Designing a minibinder against DNA polymerase III subunit epsilon

The target, DNA polymerase III subunit epsilon or a domain of it: MKLKPICLDNAVILDTETTGLDQSARIVEIAIIDARNGDVLYSSLVNPLCPIPVQAQQIHGIDNHDVLDKPTFDVVWNQIKGLLIDKKVVIYNFDFDYRMIKQSLSDFNYPLDNLKYFVRGECAMLWYAEFYGEPSYDGYRWQKLTNACNQQSIGISDLKAHRALADCEMTRRLLNSCCADLEFSL

The starting binder, 66 residues long: QEELSPEEFKAAFEEFINEFQDHISPAGPVPSEEGERLLEEFRERHRASEGLEQLFGILLFDQFRK

In silico complex, binder last:
């Protein structure tokens, strides 16, 4: 079965940075770009209303001082949900960022029943795993975003790695390159 | 017992992840129950001091954030 190019029409790319990985983790940065042209549609730091552990700070460089005067996620969500509705939301590891949005909204008694209508689309990580094609147990080995970019020779030296906007652009460059390759191999 | 340097620990972690990713996190960057046990065995094998405990946490966050 041939992998189809990921369709980027009417699509946005979203990425978050967080305090951690578990059920207590909260968003500290979010970015949204146009999936085709890379225009920045939204970019903000977020006050997670909890300390940022040093482990996360060491990776993304966002500390407690950076977020102290930034909007809380309920404010951020109200600013972005209109950018996401009726769009394909493309995320590198979709389930992770979806969960982080859900967890970050849970602090505010926000009704979560309709979240699935705002954040729906495709996982670039799973799509790329099939594109690259390294076998795994019952499918294809998933790849970290930076590894995927390296495997496809995507230049990223101009980006501040591990920040939401930079990771959005890395995902965009990766997908455009891979889709171009599929087009030429027909 | 000699403790690994931070550089040696990072290299050991990267080799471990590369070799065992299919057992640790077969479906994506979320460790399975077996994966969490394997990661804990790795942590115990290398006799984490407070400094290496912090490094282990950093490496976990980097590995499984995306």
């Amino acid at each position: 079965m041939k992998l189809k190019p990921i369709c980027l029409d009417n699509a946005v790319i979203l990425d978050t940075e967080t305090t951690g990985l578990d059920q207590s983790a909260r968003i500290v940065e979010i970015a949204i770009i146009d999936a085709r042209n890379g225009d920045v549609l939204y970019s903000s730091l977020v006050n997670p209303l909890c300390p940022i552990p040093v482990q996360a700070q060491q990776i993304h460089g966002i500390d407690n001082h950076d977020v102290l005067d930034k909007p809380t996620f309920d404010v951020v969500w109200n600013q972005i949900k209109g950018l996401l509705i009726d769009k394909k939301v493309v995320i590198y590891n979709f389930d992770f960022d979806y969960r982080m949005i859900k967890q970050s909204l849970s602090d505010f008694n926000y009704p979560l029943d309709n979240l699935k209508y705002f954040v729906r689309g495709e996982c670039a990580m799973l799509w790329y795993a099939e594109f690259y094609g390294e076998p795994s147990y019952d499918g294809y080995r998933w790849q970290k975003l930076t590894n995927a970019c390296n495997q496809q020779s995507i230049g990223i030296s101009d980006l501040k790695a591990h920040r939401a906007l930079a990771d959005c652009e890395m995902t965009r460059r990766l997908l455009n390159s891979c889709c171009a390759d599929l087009e030429f191999s027909l | 017992q000699e403790e690994l340097s931070p550089e040696e620990f990072k290299a050991a972690f990267e080799e471990f992840i590369n070799e065992f990713q299919d057992h640790i996190s077969p479906a994506g960057p979320v460790p399975s129950e077996e994966g969490e046990r394997l990661l804990e065995e790795f942590r115990e094998r290398h006799r984490a001091s407070e400094g290496l405990e912090q490094l282990f946490g950093i490496l976990l966050f980097d590995q499984f954030r995306k």

The site combines a largely nonpolar patch on the target (Gly20, Leu21, Ala56, Ile59) with a loop carrying Arg141, Trp142 and Lys144, and a stretch from Tyr92 to Arg99. The binder meets it with its first helix, the loop that follows, and its third helix. Every structure and binding outcome here comes from computation, and none was measured. Each round is compared with the reference, the best design so far, which is initially the starting binder.

1. What does Pro26Leu + Ile58Asp + Asp62Val do to the loop and third helix? Predicted binding is greatly reduced, and the binder can no longer be placed with confidence. In the reference, binder Ile58 rests against target Gln55, Gln58 and Ile59, binder Asp62 forms a salt bridge with target Lys144, and binder Pro26 only grazes the surface. Putting a charge on a packing surface while removing one from an ion pair is a plausible cause, though the substitutions cannot be judged separately.

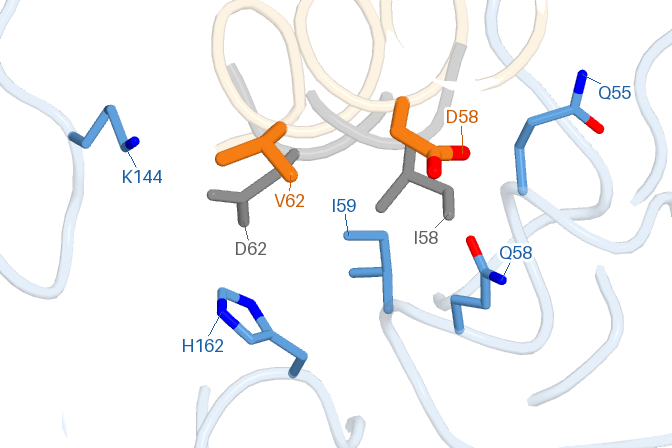
Ile58Asp and Asp62Val near target Gln55, Gln58, Ile59 and Lys144, with old side chains gray, new ones orange and target residues blue. Throughout, dashed lines are the polar contacts of just the one model drawn; some don't hold up in repeat predictions, and the text doesn't count them.

2. How does Gln21Leu + Asp22Glu fare in the first helix? This is expected to be a weaker binder. Binder Gln21 lay against target Arg141 and Trp142 and hydrogen-bonded to the Trp142 backbone. Leucine has no polar group for that bond and hardly reaches either residue. Binder Glu22 loses the hydrogen bond that aspartate made to target Ser136, and the binder loop loses its backbone bonds to Trp142. Both substitutions may disturb a closely fitted polar network.

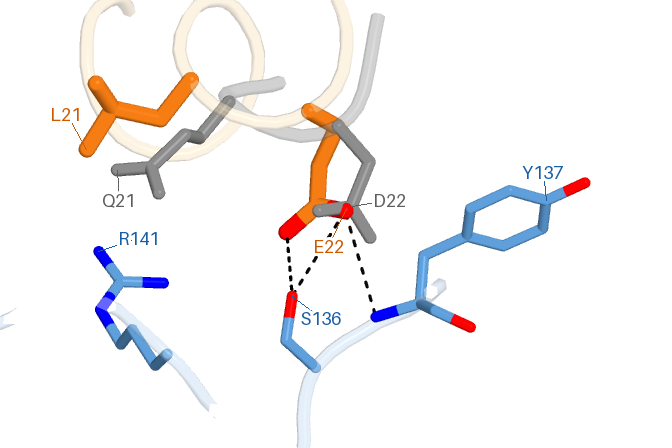
Gln21Leu and Asp22Glu near target Ser136, Tyr137 and Arg141, with the old binder laid onto the new pose.

3. What follows from Asp62Arg + Gln63Met in the third helix? Predicted binding is reduced. Binder Met63 packs against target Trp142, which the glutamine only brushed. Binder Arg62 still touches target Ile59, but it replaces the salt bridge to target Lys144 with a positive charge beside that lysine. Repulsion probably outweighs the added packing.

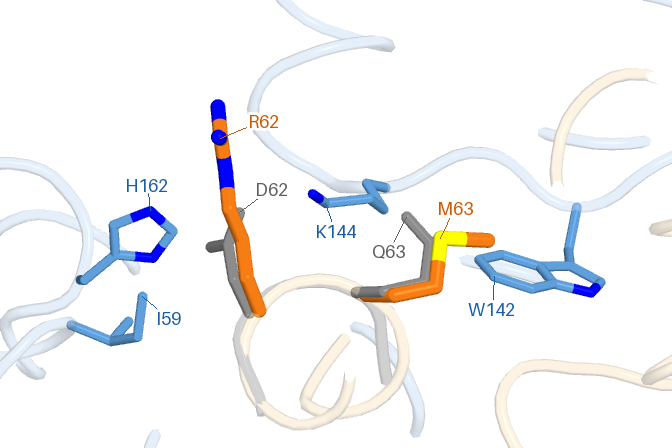
Asp62Arg and Gln63Met with target Ile59, Trp142, Lys144 and His162.

4. What about Gln21Ala + Phe64Leu, one substitution in each contacting helix? The model expects a weaker binder and finds no reliable pose for it. Both original side chains leaned on target Trp142. Alanine cannot supply the glutamine's side-chain hydrogen bond, and leucine offers less flat surface than phenylalanine. Either loss, or both, could loosen the hold on the tryptophan.

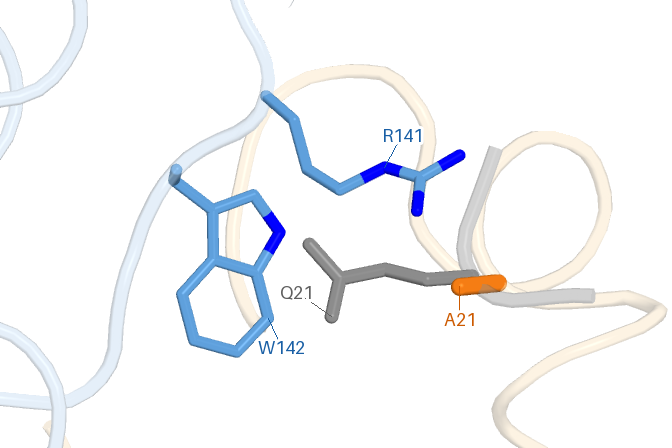
Gln21Ala beside target Arg141 and Trp142.

5. And Asp22Gln by itself? Predicted binding is reduced. Binder Gln22 gives up the aspartate's bond to target Ser136 and only skims target Asp138. The pose shifts, bringing new packing on target Asp95 and Leu21 but breaking the binder's backbone bonds to target Arg141 and Trp142. Since glutamate also lost the Ser136 bond, the short reach of aspartate may matter as well as its charge.

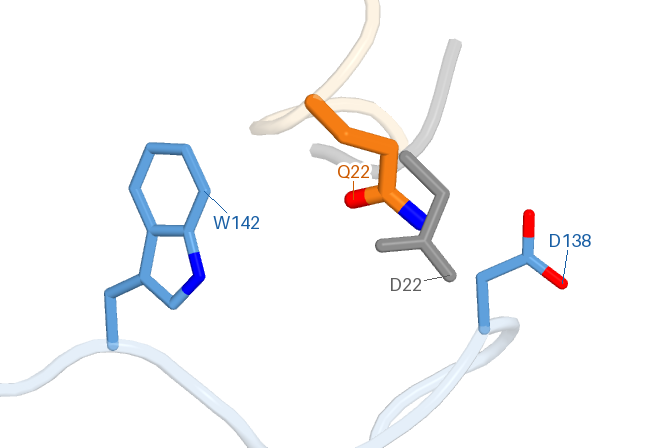
Asp22Gln near target Asp138 and Trp142, with the old binder laid onto the new pose.

6. What does a larger ring, Phe61Trp, do in the third helix? The result is expected to be a weaker binder. Binder Phe61 sits among target Gly20, Leu21, Ala56, Ile59 and His60. Tryptophan reaches target Thr19 and Gln55 but leaves His60, while binder Ile58 comes away from Gln55 and binder Asp62 from Ile59. The extra bulk seems to unseat its neighbors on the helix, which gains elsewhere do not offset.

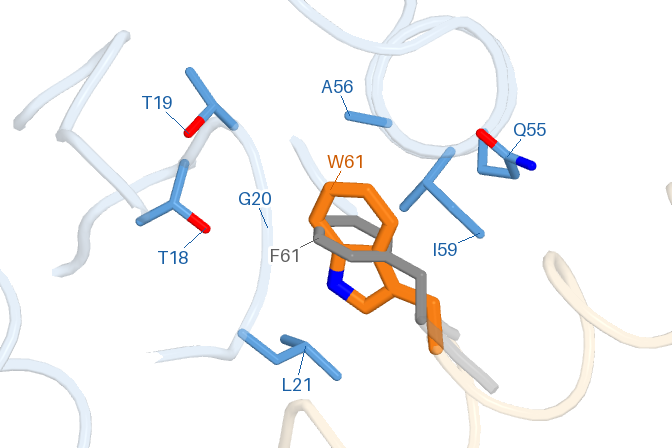
Phe61Trp among target Thr18, Thr19, Gly20, Leu21, Gln55, Ala56 and Ile59.

7. Where does Asn18Gln + Ala27Val + Pro29Arg lead? It leads to reduced predicted binding. Binder Gln18 keeps the backbone bond to target Arg141, and binder Val27 gains packing on target Asp95. However, binder Pro29 nestled against target Asn93, Met125 and Trp142, and the arginine makes only glancing contact. The loop's backbone bonds to Trp142 also go. A long, charged side chain may fit poorly here, although this round does not isolate it.

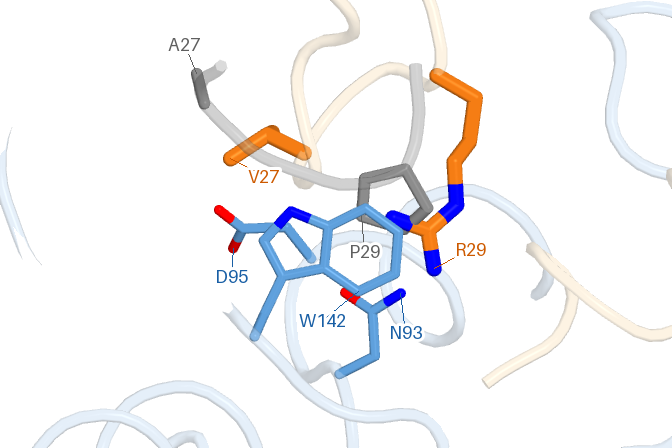
Pro29Arg and Ala27Val near target Asn93, Asp95 and Trp142, with the old binder laid onto the new pose.

8. What happens when Ile24Val trims a carbon from the loop? Predicted binding is improved, and this becomes the reference. Binder Ile24 had no steady contact, and valine merely brushes target Trp142, so the effect is probably indirect. The binder loop resettles: Ser25 and Gly28 release their backbone bonds to Trp142, while Pro26 bonds through its backbone to target Asn93 and packs on target Met125. Binder Asp22 also gains a salt bridge with target Arg141. Those earlier loop bonds are evidently replaceable.

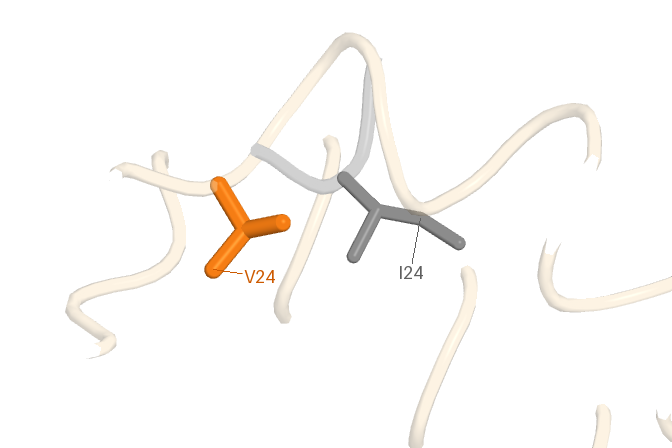
Ile24Val, with the old binder laid onto the new pose and no target residue close enough to be drawn.

9. With Val24 in place, what does Ser25Asn + Arg65Ser + Lys66Asn bring? It is expected to make a stronger binder, and all three substitutions join the reference. Binder position 25 has no steady contact before or after. Binder Ser65 gives up the arginine's salt bridges to target Glu17 and Asp167. Binder Asn66 packs on target Tyr92 and Leu145 and hydrogen-bonds to the Leu145 backbone, where lysine made only faint contact. That closer fit may help, as may less positive charge near target Lys144, but the credit belongs to the set.

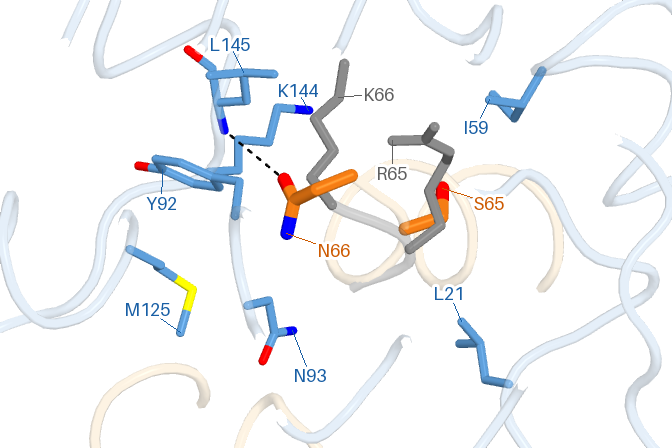
Lys66Asn and Arg65Ser with target residues including Ile59, Tyr92, Lys144 and Leu145.

10. How does Gln21Arg + Gly28Thr compare? Predicted binding is improved, so both are carried into the reference. Binder Arg21 keeps the glutamine's packing and hydrogen bonds with target Trp142 and adds a salt bridge to target Glu134, despite lying near the positive target Arg141. Unlike leucine or alanine, it offers both length and hydrogen-bond donors. Binder Thr28 retains the glycine's backbone bond to target Arg99, and binder Phe61 gains contact with target Gln55. Arginine is the likelier contributor, though it is not tested alone.

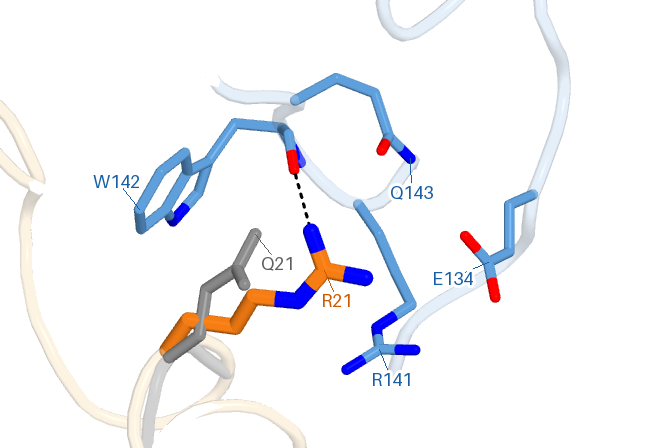
Gln21Arg with target Glu134, Arg141, Trp142 and Gln143.

11. What does Pro29Val do to this loop? Predicted binding is essentially unchanged, and the reference stays. Binder Pro29 now rests on target Leu21, and valine keeps that contact while adding target Phe96. Meanwhile binder Ala27 leaves Phe96, and binder Arg21 loses its bridge to target Glu134. The gains and losses may simply cancel.

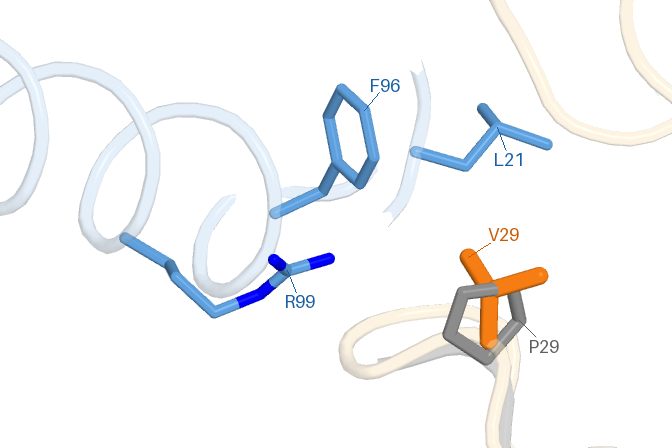
Pro29Val beside target Leu21, Phe96 and Arg99.

12. And the combination Ala27Gly + Pro29Val + Gln54Met? It is expected to bind about as well as the reference and is not kept. Binder Gly27 loses the alanine's packing on target Asp95 and Phe96 but retains the backbone bond to target Arg99. Binder Val29 again reaches Phe96, and binder Met54 adds target Gln55 to the existing contact with target Val54. The Glu134 bridge disappears again with no net cost, which suggests that it is not essential.

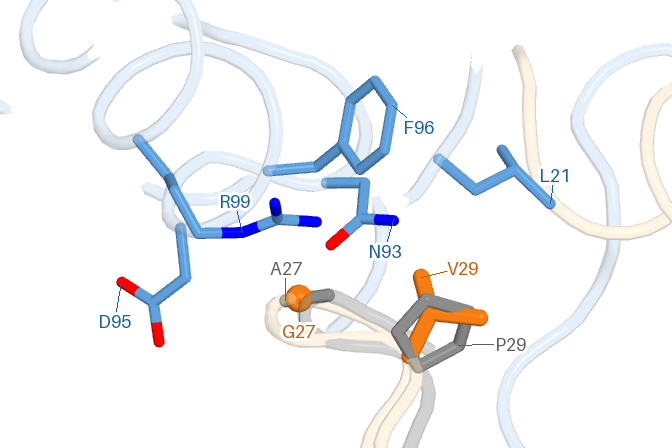
Ala27Gly and Pro29Val with target Leu21, Asn93, Asp95, Phe96 and Arg99.

13. What comes of Phe16Trp + Glu53Gln + Gly57Leu? A weaker binder is predicted. Binder positions 16 and 53 make no steady target contact in either form. Binder Leu57 packs on target Gln55, which glycine scarcely met, while binder Gln54 loses target Val54 and the Glu134 bridge goes. Crowding or altered packing within the binder is possible, but the contacts do not settle the cause.

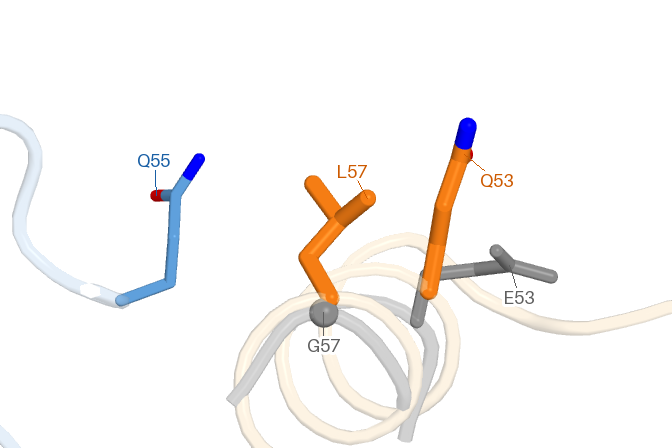
Gly57Leu and Glu53Gln, shown with target Gln55.

14. How about Lys10Arg, early in the first helix? Predicted binding stays about the same, and the reference keeps its lysine. Neither side chain makes steady contact with the target, and the charge is conserved, so little effect is to be expected.

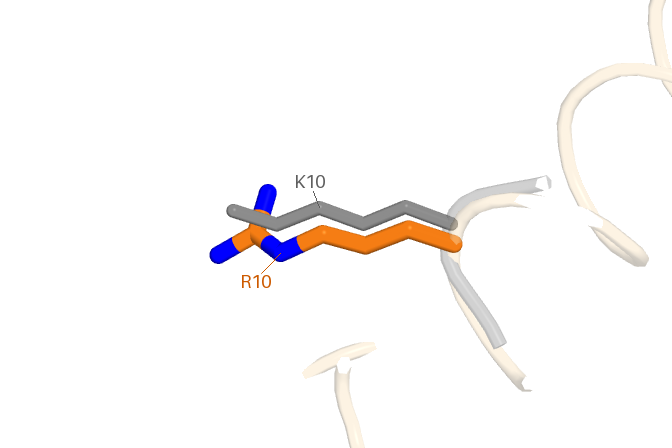
Lys10Arg, with no target residue close enough to be drawn.

15. What does Ile17Met + Pro29Val offer? There is no appreciable change in predicted binding, and the pair is not adopted. Binder Met17 reaches target Trp142, where isoleucine had no steady contact. Binder Val29 lies on target Leu21 as proline did, and binder Thr28 loses its backbone bond to target Arg99. Once more, added packing brings no net gain.

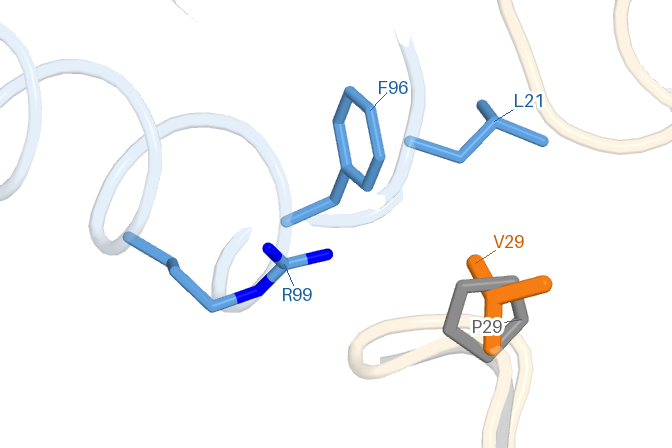
Pro29Val with target Leu21, Phe96 and Arg99.

The best design overall is the reference from round 10, carrying Gln21Arg + Ile24Val + Ser25Asn + Gly28Thr + Arg65Ser + Lys66Asn. Its predicted binding is greatly improved over the start, and its interface is modelled with confidence.

The final sequence: QEELSPEEFKAAFEEFINEFRDHVNPATPVPSEEGERLLEEFRERHRASEGLEQLFGILLFDQFSN

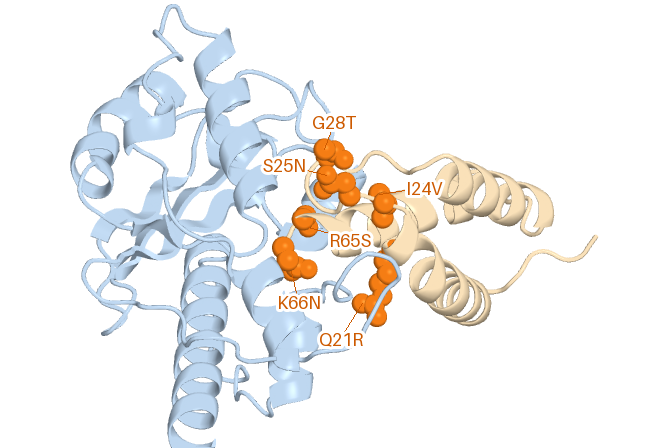
The whole final complex, with the target pale blue, the binder pale orange and the side chains that differ from the start as orange spheres.

What, then, does this target want? On the binder's third helix, the predictions favor phenylalanine at 61 in the patch around target Leu21 and Ile59, nonpolar Ile58 beside it, an acid at 62 facing target Lys144, and aromatic Phe64 against target Leu21 and Trp142. On the first helix, they favor a long hydrogen-bond donor at 21 along Trp142, with arginine in the best design, and aspartate at 22 paired with target Arg141.

In the binder loop, the predictions favor valine at 24, with Pro26 against target Met125 and Trp142 and the backbone of 27 and 28 bonded to target Arg99. Position 29 accepts proline or valine. Smaller, neutral residues at 65 and 66 are favored as part of a set with Asn25, although neither is among the final design's main contacts.

The predictions argue against tryptophan at 61 and glutamine at 22. With less certainty, because the substitutions came in groups, they also disfavor leucine or alanine at 21, glutamate at 22, arginine at 29, an acid at 58, leucine at 64, and valine or arginine at 62.